Biochemist: An exposed phenylalanine on threonine synthase meets every helix of this 65-residue minibinder. These are the starting sequences.

Target: MKKLIFFAALIMSLSACRDDKKTTEEDPRVEGTEFDSTGVEAPDGDPKNAQTNIEKTYPATLQTVFTAHGGLDHWKKMNNLCFEMKGKNGLETHTVSLPDRKTKIETKDWSIGKDGKGVWLLKHDLGYEGNPVFYHNLMFYFYAMPFIISDPGINYEAVAPTELDGKLYNGLKVSYDKGVGDSPEDEYILYFEPDTNKMVWLAYTVTFKDQKKSDDWHYIKYDKWQDVNGLLLPEKLTWWNVENGKPKGEKMDIKFDKVTATETMLDTEVFAKPAEAEYVQ

Binder: GEFKSPWDEIYYEMSLINLRLYAARNGKKITSEERKRFEEIMDNYFKDGKKYTEEDKEFIRKLFQ

Here is the predicted structure of the unmutated complex.
């Protein structure tokens, strides 16, 4: 009986956030994703809206914000992102293949990921009660700000300077193409410091199911950044309490450690469903 | 209902933002009915502490395809 259990130990070493350039020289972005798109900025084969082609031209204020964070072109050269955070139930290690948005989250008690076939869940003794389909990339979308708003289907509008927590910020409202998101009542504003153009706040409203516009603003502060390979990426996100529509006092934070981003294309095996895991149905 | 912890509150809010960012990246149209049902599922889970039903899981899987 040939039991190559040692292969499983090798897979565990590939999950670390420390990037030692352990490449296999293969390009993993050609696997069939569930949407048949790799998430790379290639012009061929991606879903398109007539309006999203305009998104490749960004307003000058947004370009300045991207530059302050290390540059959109530099971000687009990165092929991986890895970060640790303390989640609700303990330490989580997040790994993302940036071109095709494959993901993996590993904890002591469970792992989830998205490979070329779908979203998978590996449970250990204590299990996992969340939903891997939406969780596998949830934090990534907040972590990758401001760069994530370069995605197609997003429109931008400057807003008047706004005072938040005693300081004045310039703002950029984010909206979506008609029919994408189908949520005209939801508003998202990135606020950035006038002198440095660093992002500081994400403000948003939450629209309830009756589709009425909400003036109930919520705030996340991006007030601590770290240099990762020439990019400014978050070190801490802080959710704030709100009084009279403005942020007043900190509610809770999430800190991010061992952050890496490199141009190395990660081996497809990093994201592959372990034999013991199940595709989520 | 009230959120039982700051964690549940922030994950509730993040899940709603993430749906919109996901839709934009993938050129996906989210109908008002789909949005309403997703919000109800998140309310049940994060506010009321209910487990996801099998119907909820299937709905979310299709929504994020």
């Amino acid at each position: 009986m040939k039991k190559l259990i040692f292969f499983a130990a090798l897979i565990m070493s590939l999950s670390a956030c420390r990037d030692d350039k352990k490449t296999t020289e293969e390009d993993p972005r050609v696997e069939g994703t569930e949407f048949d798109s790799t998430g790379v900025e290639a012009p061929d084969g991606d879903p398109k809206n007539a309006q999203t082609n305009i998104e490749k031209t960004y307003p000058a204020t947004l370009q300045t914000v991207f530059t302050a964070h290390g540059g959109l072109d530099h971000w687009k050269k990165m092929n991986n992102l890895c970060f640790e955070m303390k989640g609700k139930n303990g330490l989580e290690t997040h790994t993302v293949s940036l071109p095709d948005r494959k993901t993996k989250i590993e904890t002591k008690d469970w792992s989830i990921g998205k490979d070329g076939k779908g979203v998978w869940l590996l449970k250990h003794d204590l299990g996992y009660e969340g939903n891997p389909v939406f969780y596998h990339n949830l934090m990534f979308y907040f972590y990758a700000m401001p760069f994530i708003i370069s995605d197609p289907g997003i429109n931008y509008e400057a807003v008047a300077p706004t005072e938040l927590d005693g300081k004045l910020y310039n703002g950029l409202k984010v909206s979506y193409d008609k029919g994408v998101g189908d949520s005209p009542e939801d508003e998202y504003i990135l606020y950035f410091e006038p002198d440095t153009n660093k992002m500081v706040w994400l403000a948003y409203t939450v629209t309830f199911k009756d589709q009425k516009k909400s003036d109930d603003w919520h705030y996340i502060k991006y007030d601590k950044w770290q240099d990762v390979n020439g990019l400014l990426l978050p070190e801490k996100l802080t959710w704030w309490n709100v009084e009279n529509g403005k942020p007043k006092g900190e509610k809770m934070d999430i800190k991010f450690d061992k952050v890496t981003a490199t141009e190395t294309m990660l081996d497809t095996e990093v994201f592959a469903k372990p034999a013991e895991a199940e595709y989520v149905q | 209902g009230e959120f039982k912890s700051p964690w549940d509150e922030i994950y509730y809010e993040m899940s709603l933002i993430n749906l919109r960012l996901y839709a934009a990246r993938n050129g996906k149209k989210i109908t008002s009915e789909e949005r309403k049902r997703f919000e109800e599922i998140m309310d049940n889970y994060f506010k009321d502490g209910k487990k996801y039903t099998e119907e909820d899981k299937e709905f979310i899987r299709k929504l994020f395809q």

How do they fit together?

Structural biologist: That phenylalanine is the target's F134. Binder helix 1 runs past it along a largely aromatic surface, while helices 2 and 3 add contacts alongside. All the structures and binding effects we discuss are computed predictions, with none measured.

Biochemist: What does the swap R25K do in helix 1?

Structural biologist: Its predicted effect is strongly negative. The binder's R25 forms a salt bridge with target D151, despite lying near the positive R101. Lysine keeps that repulsion but loses the bridge, which probably offsets it. Binder R35 also loses its bridge to target D186.

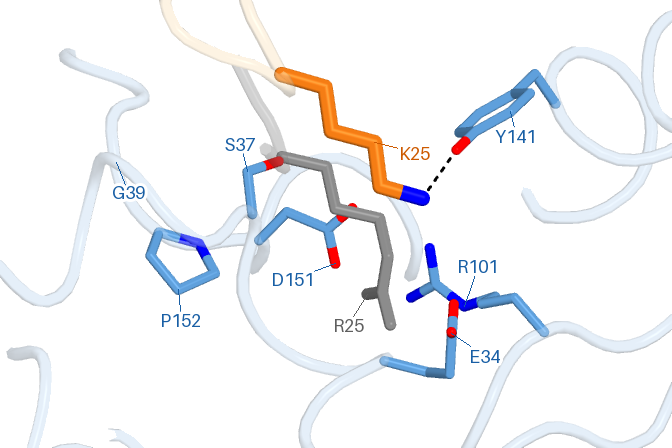
R25K, with the old side chain gray, the new one orange, and target residues including R101 and D151 blue. These views use one predicted model apiece and draw its polar contacts as dashes; the text goes by what most predictions agree on, which may be fewer bonds.

Biochemist: And I10F, in the same helix?

Structural biologist: The prediction is strongly negative here too. Isoleucine rests against target W239 and M252. Phenylalanine also reaches I220 and I254, but the binder shifts, and its M14 loses target M139 and W239. The ring may be too bulky to let the helix settle as before.

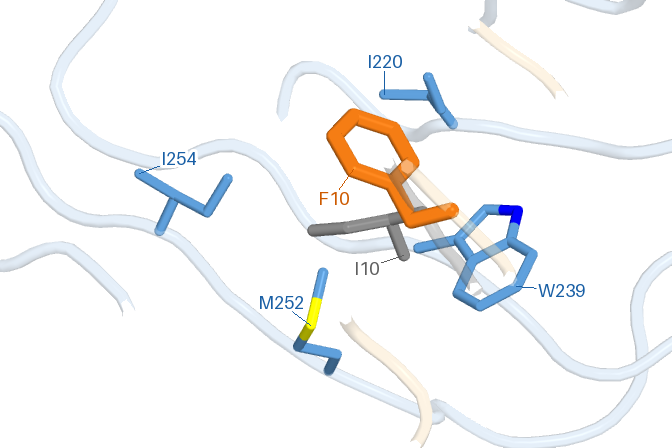
I10F beside target I220, W239, M252 and I254.

Biochemist: What about Y22E?

Structural biologist: The predicted effect is positive. On helix 1, tyrosine only grazes target Y141, whereas glutamate lies against it and hydrogen-bonds to both N137 and Y141. Those polar contacts plausibly explain the gain. This becomes the working design, on which further trials build.

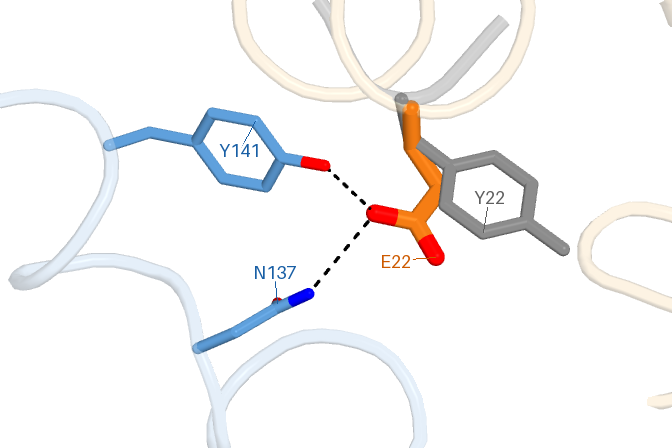
Y22E with target N137 and Y141.

Biochemist: How does K29Q fare, in the loop after helix 1?

Structural biologist: It comes out neutral in the prediction and is set aside. Lysine leans on target G179, while glutamine just brushes G179 and G181, suggesting that this contact matters little.

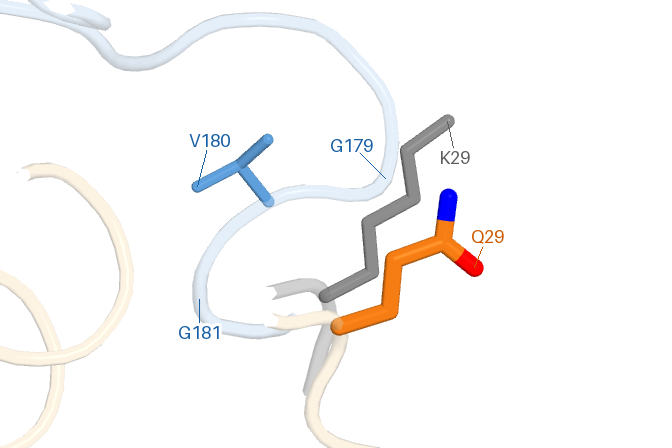
K29Q near target G179, V180 and G181.

Biochemist: What happens with E39D+K51R?

Structural biologist: Together they have a large negative predicted effect. In helix 2, E39 lies against target F208 and K209 and hydrogen-bonds to the K209 backbone; the shorter aspartate hardly reaches that loop. Binder loop residue 51 goes from skimming target E129 to forming a salt bridge with it, apparently without compensating. This trial alone cannot divide the blame.

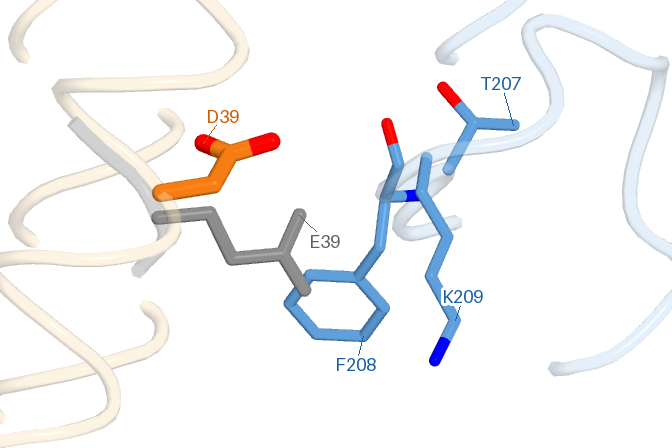
E39D with target T207, F208 and K209.

Biochemist: And E40D, also in helix 2?

Structural biologist: The computed effect is neutral, so E40 stays. Aspartate turns a marginal contact with target K209 into a salt bridge, but such pairs often add little where water competes for the charges.

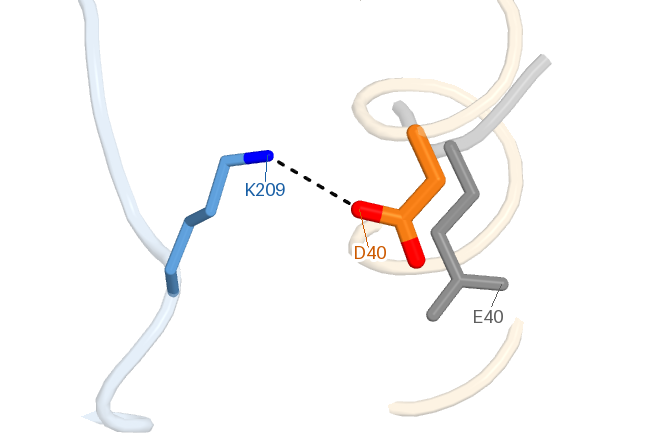
E40D beside target K209.

Biochemist: What does F64S do in helix 3?

Structural biologist: It has a negative predicted effect. Phenylalanine covers target V133 and F134, while serine scarcely reaches V133. Lost hydrophobic cover is a likely cause, though binder E22 also loses its hydrogen bond to target Y141.

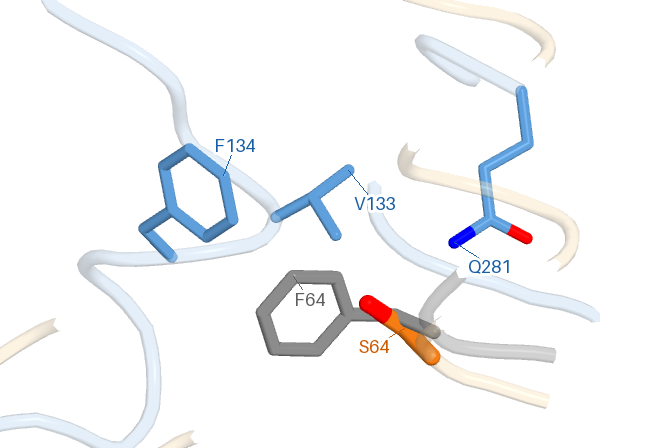
F64S with target V133, F134 and Q281.

Biochemist: How about N18F+E39Y?

Structural biologist: The pair is predicted to be neutral and is not kept. In helix 1, phenylalanine retains asparagine's contacts with target L138 and Y141 and adds F134. Tyrosine at binder position 39 keeps target F208 but trades K209 for V206. Meanwhile, binder E13 loses its side-chain hydrogen bonds to target Y204 and H218, so gains and losses may cancel.

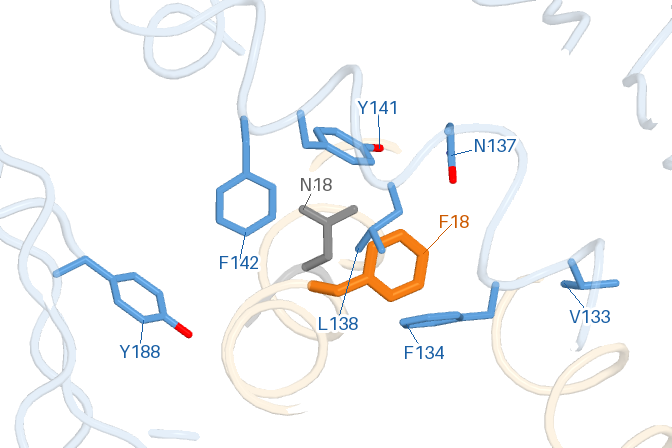
N18F among target F134, N137, L138 and Y141.

Biochemist: And E39D alone?

Structural biologist: Negative, by the prediction. Aspartate again gives up close contact with target F208 and K209, including the backbone hydrogen bond, and binder R20 loses its salt bridge to target D186. Since the swap preserves charge, reach seems to be what matters.

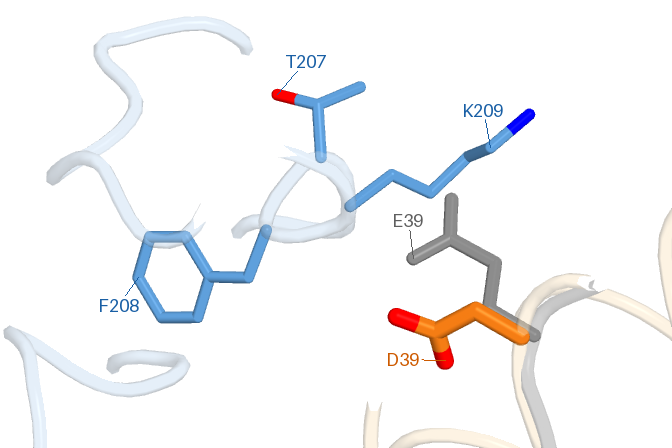
E39D near target T207, F208 and K209.

Biochemist: What comes of N18Y?

Structural biologist: The effect is predicted to be positive, and N18Y joins Y22E in the working design. Tyrosine keeps target L138 and Y141, adds F134 and N137, and hydrogen-bonds to N137. A ring with a polar tip appears to suit this partly polar patch. We cannot credit the hydroxyl alone, because the phenylalanine trial includes another swap.

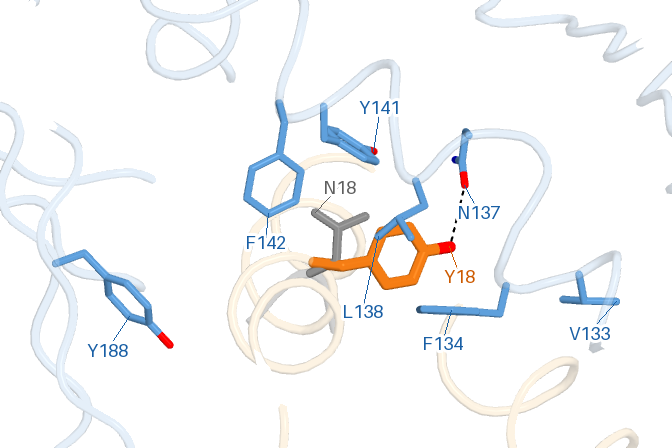
N18Y among target F134, N137, L138 and Y141.

Biochemist: What does R25Y do?

Structural biologist: Its predicted effect is neutral, leaving the working design unchanged. Tyrosine stays against target R101 without the charge repulsion, but binder helix 2 loses contacts with target T207, K209 and Q211. By now the binder's R25 lacks its bridge to target D151, which may be why replacing it is tolerated here.

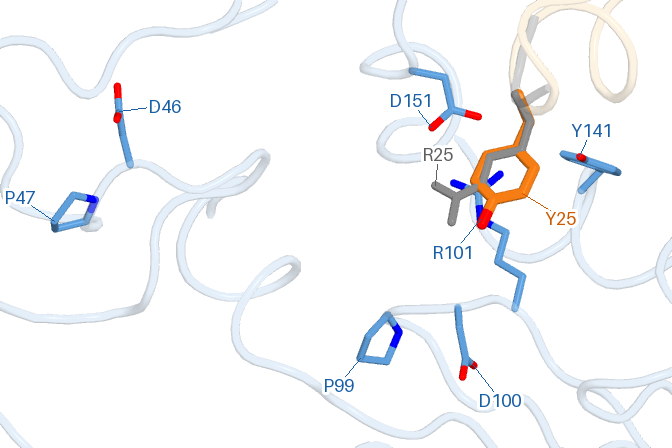
R25Y near target P99, R101 and D151.

Biochemist: And I17P+R25Y?

Structural biologist: That combination is positive in the prediction, and both swaps enter the working design. Proline touches the same target residues as isoleucine: F142, Y188 and Y204. Binder Y25 keeps arginine's contact with target R101, adds D151, and hydrogen-bonds to the P99 backbone. Since R25Y alone is neutral, the gain seems to need proline, by itself or with tyrosine. Proline usually strains a helix and might reshape helix 1, but its own contacts do not explain the result.

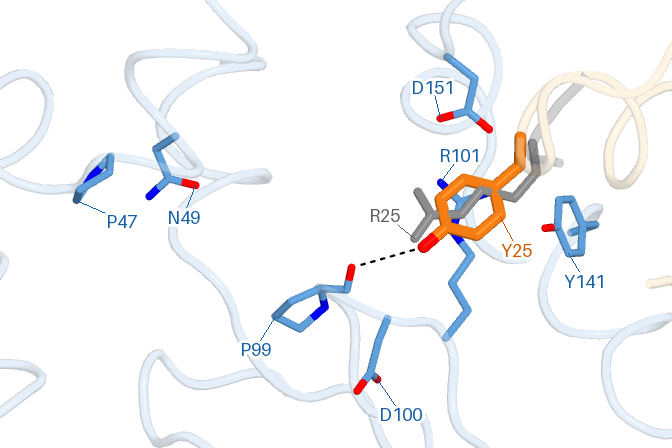
R25Y with target P99, D100, R101 and D151.

Biochemist: How does E58Q+F64M turn out in helix 3?

Structural biologist: The modelled effect is neutral, and neither is carried forward. Either residue at binder position 58 only skims target Q281. Methionine preserves phenylalanine's contact with target V133, so, given the serine result, hydrophobic bulk may matter more than a ring.

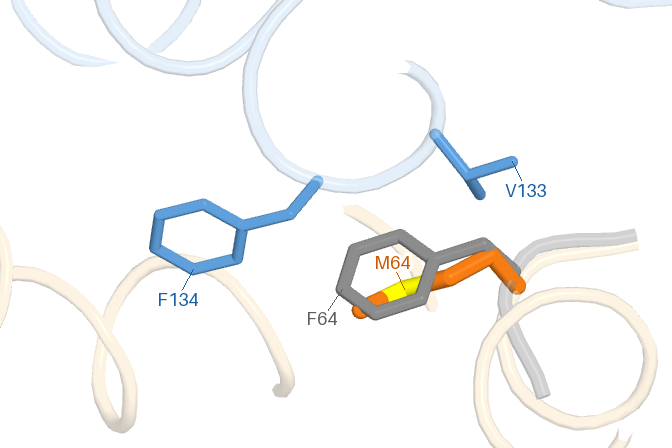
F64M beside target V133 and F134.

Biochemist: What about P6K, near the start of helix 1?

Structural biologist: Predicted binding is essentially unchanged, so proline stays. Lysine keeps the contact with target M252 and hydrogen-bonds to the K251 backbone. Binder W7 loses its hydrogen bond to the target's K86 backbone, possibly evening things out.

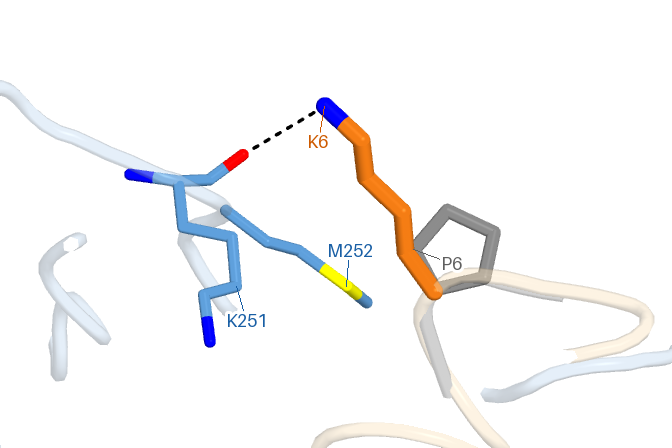
P6K with target K251 and M252.

Biochemist: And M14L, in the middle of that helix?

Structural biologist: The prediction is neutral, and methionine remains. Leucine fits against the same target L138, F142 and W239 and adds Y204. This hydrophobic pocket seems to accept either side chain.

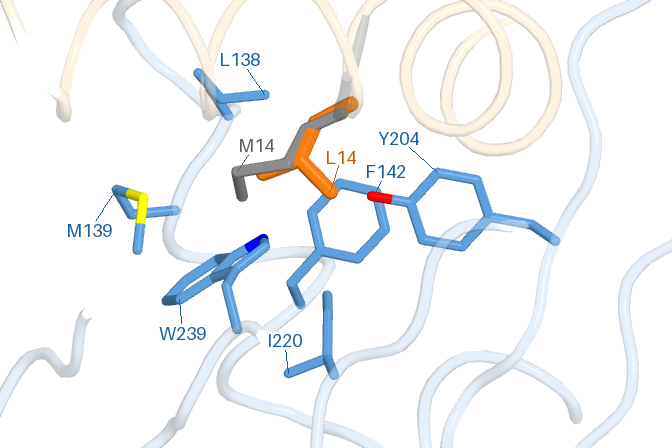
M14L among target L138, F142, Y204 and W239.

Biochemist: Which design is best overall?

Structural biologist: The one carrying I17P+N18Y+Y22E+R25Y. Against the start, the predicted effect is strongly positive, and the interface is modelled with confidence.

Its sequence: GEFKSPWDEIYYEMSLPYLRLEAAYNGKKITSEERKRFEEIMDNYFKDGKKYTEEDKEFIRKLFQ

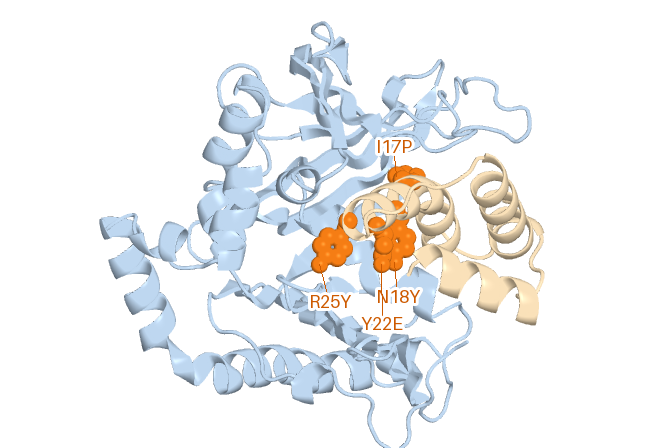
The whole final complex, with the target pale blue, the binder pale orange, and side chains that differ from the start as orange spheres.

Biochemist: So what does this target want from a binder?

Structural biologist: The predictions favor a helix 1 with moderately sized hydrophobic side chains facing the target's aromatics: isoleucine at 10 against W239, and methionine or leucine at 14 against L138 and F142. Further along, they favor tyrosine at binder position 18 and glutamate at 22, by the target's F134, N137 and Y141. Proline at 17 is supported only together with tyrosine at 25.

On the flanks, binder position 39 seems to need enough length to reach target F208, and position 64 a sizeable hydrophobic group over target V133. Binder R20 and R35 form salt bridges with target D186, although no trial swaps them.

The predictions argue against phenylalanine at binder position 10, lysine at 25, aspartate at 39 and serine at 64. Even a swap that preserves charge can weaken predicted binding, and an extra salt bridge at the edge need not strengthen it.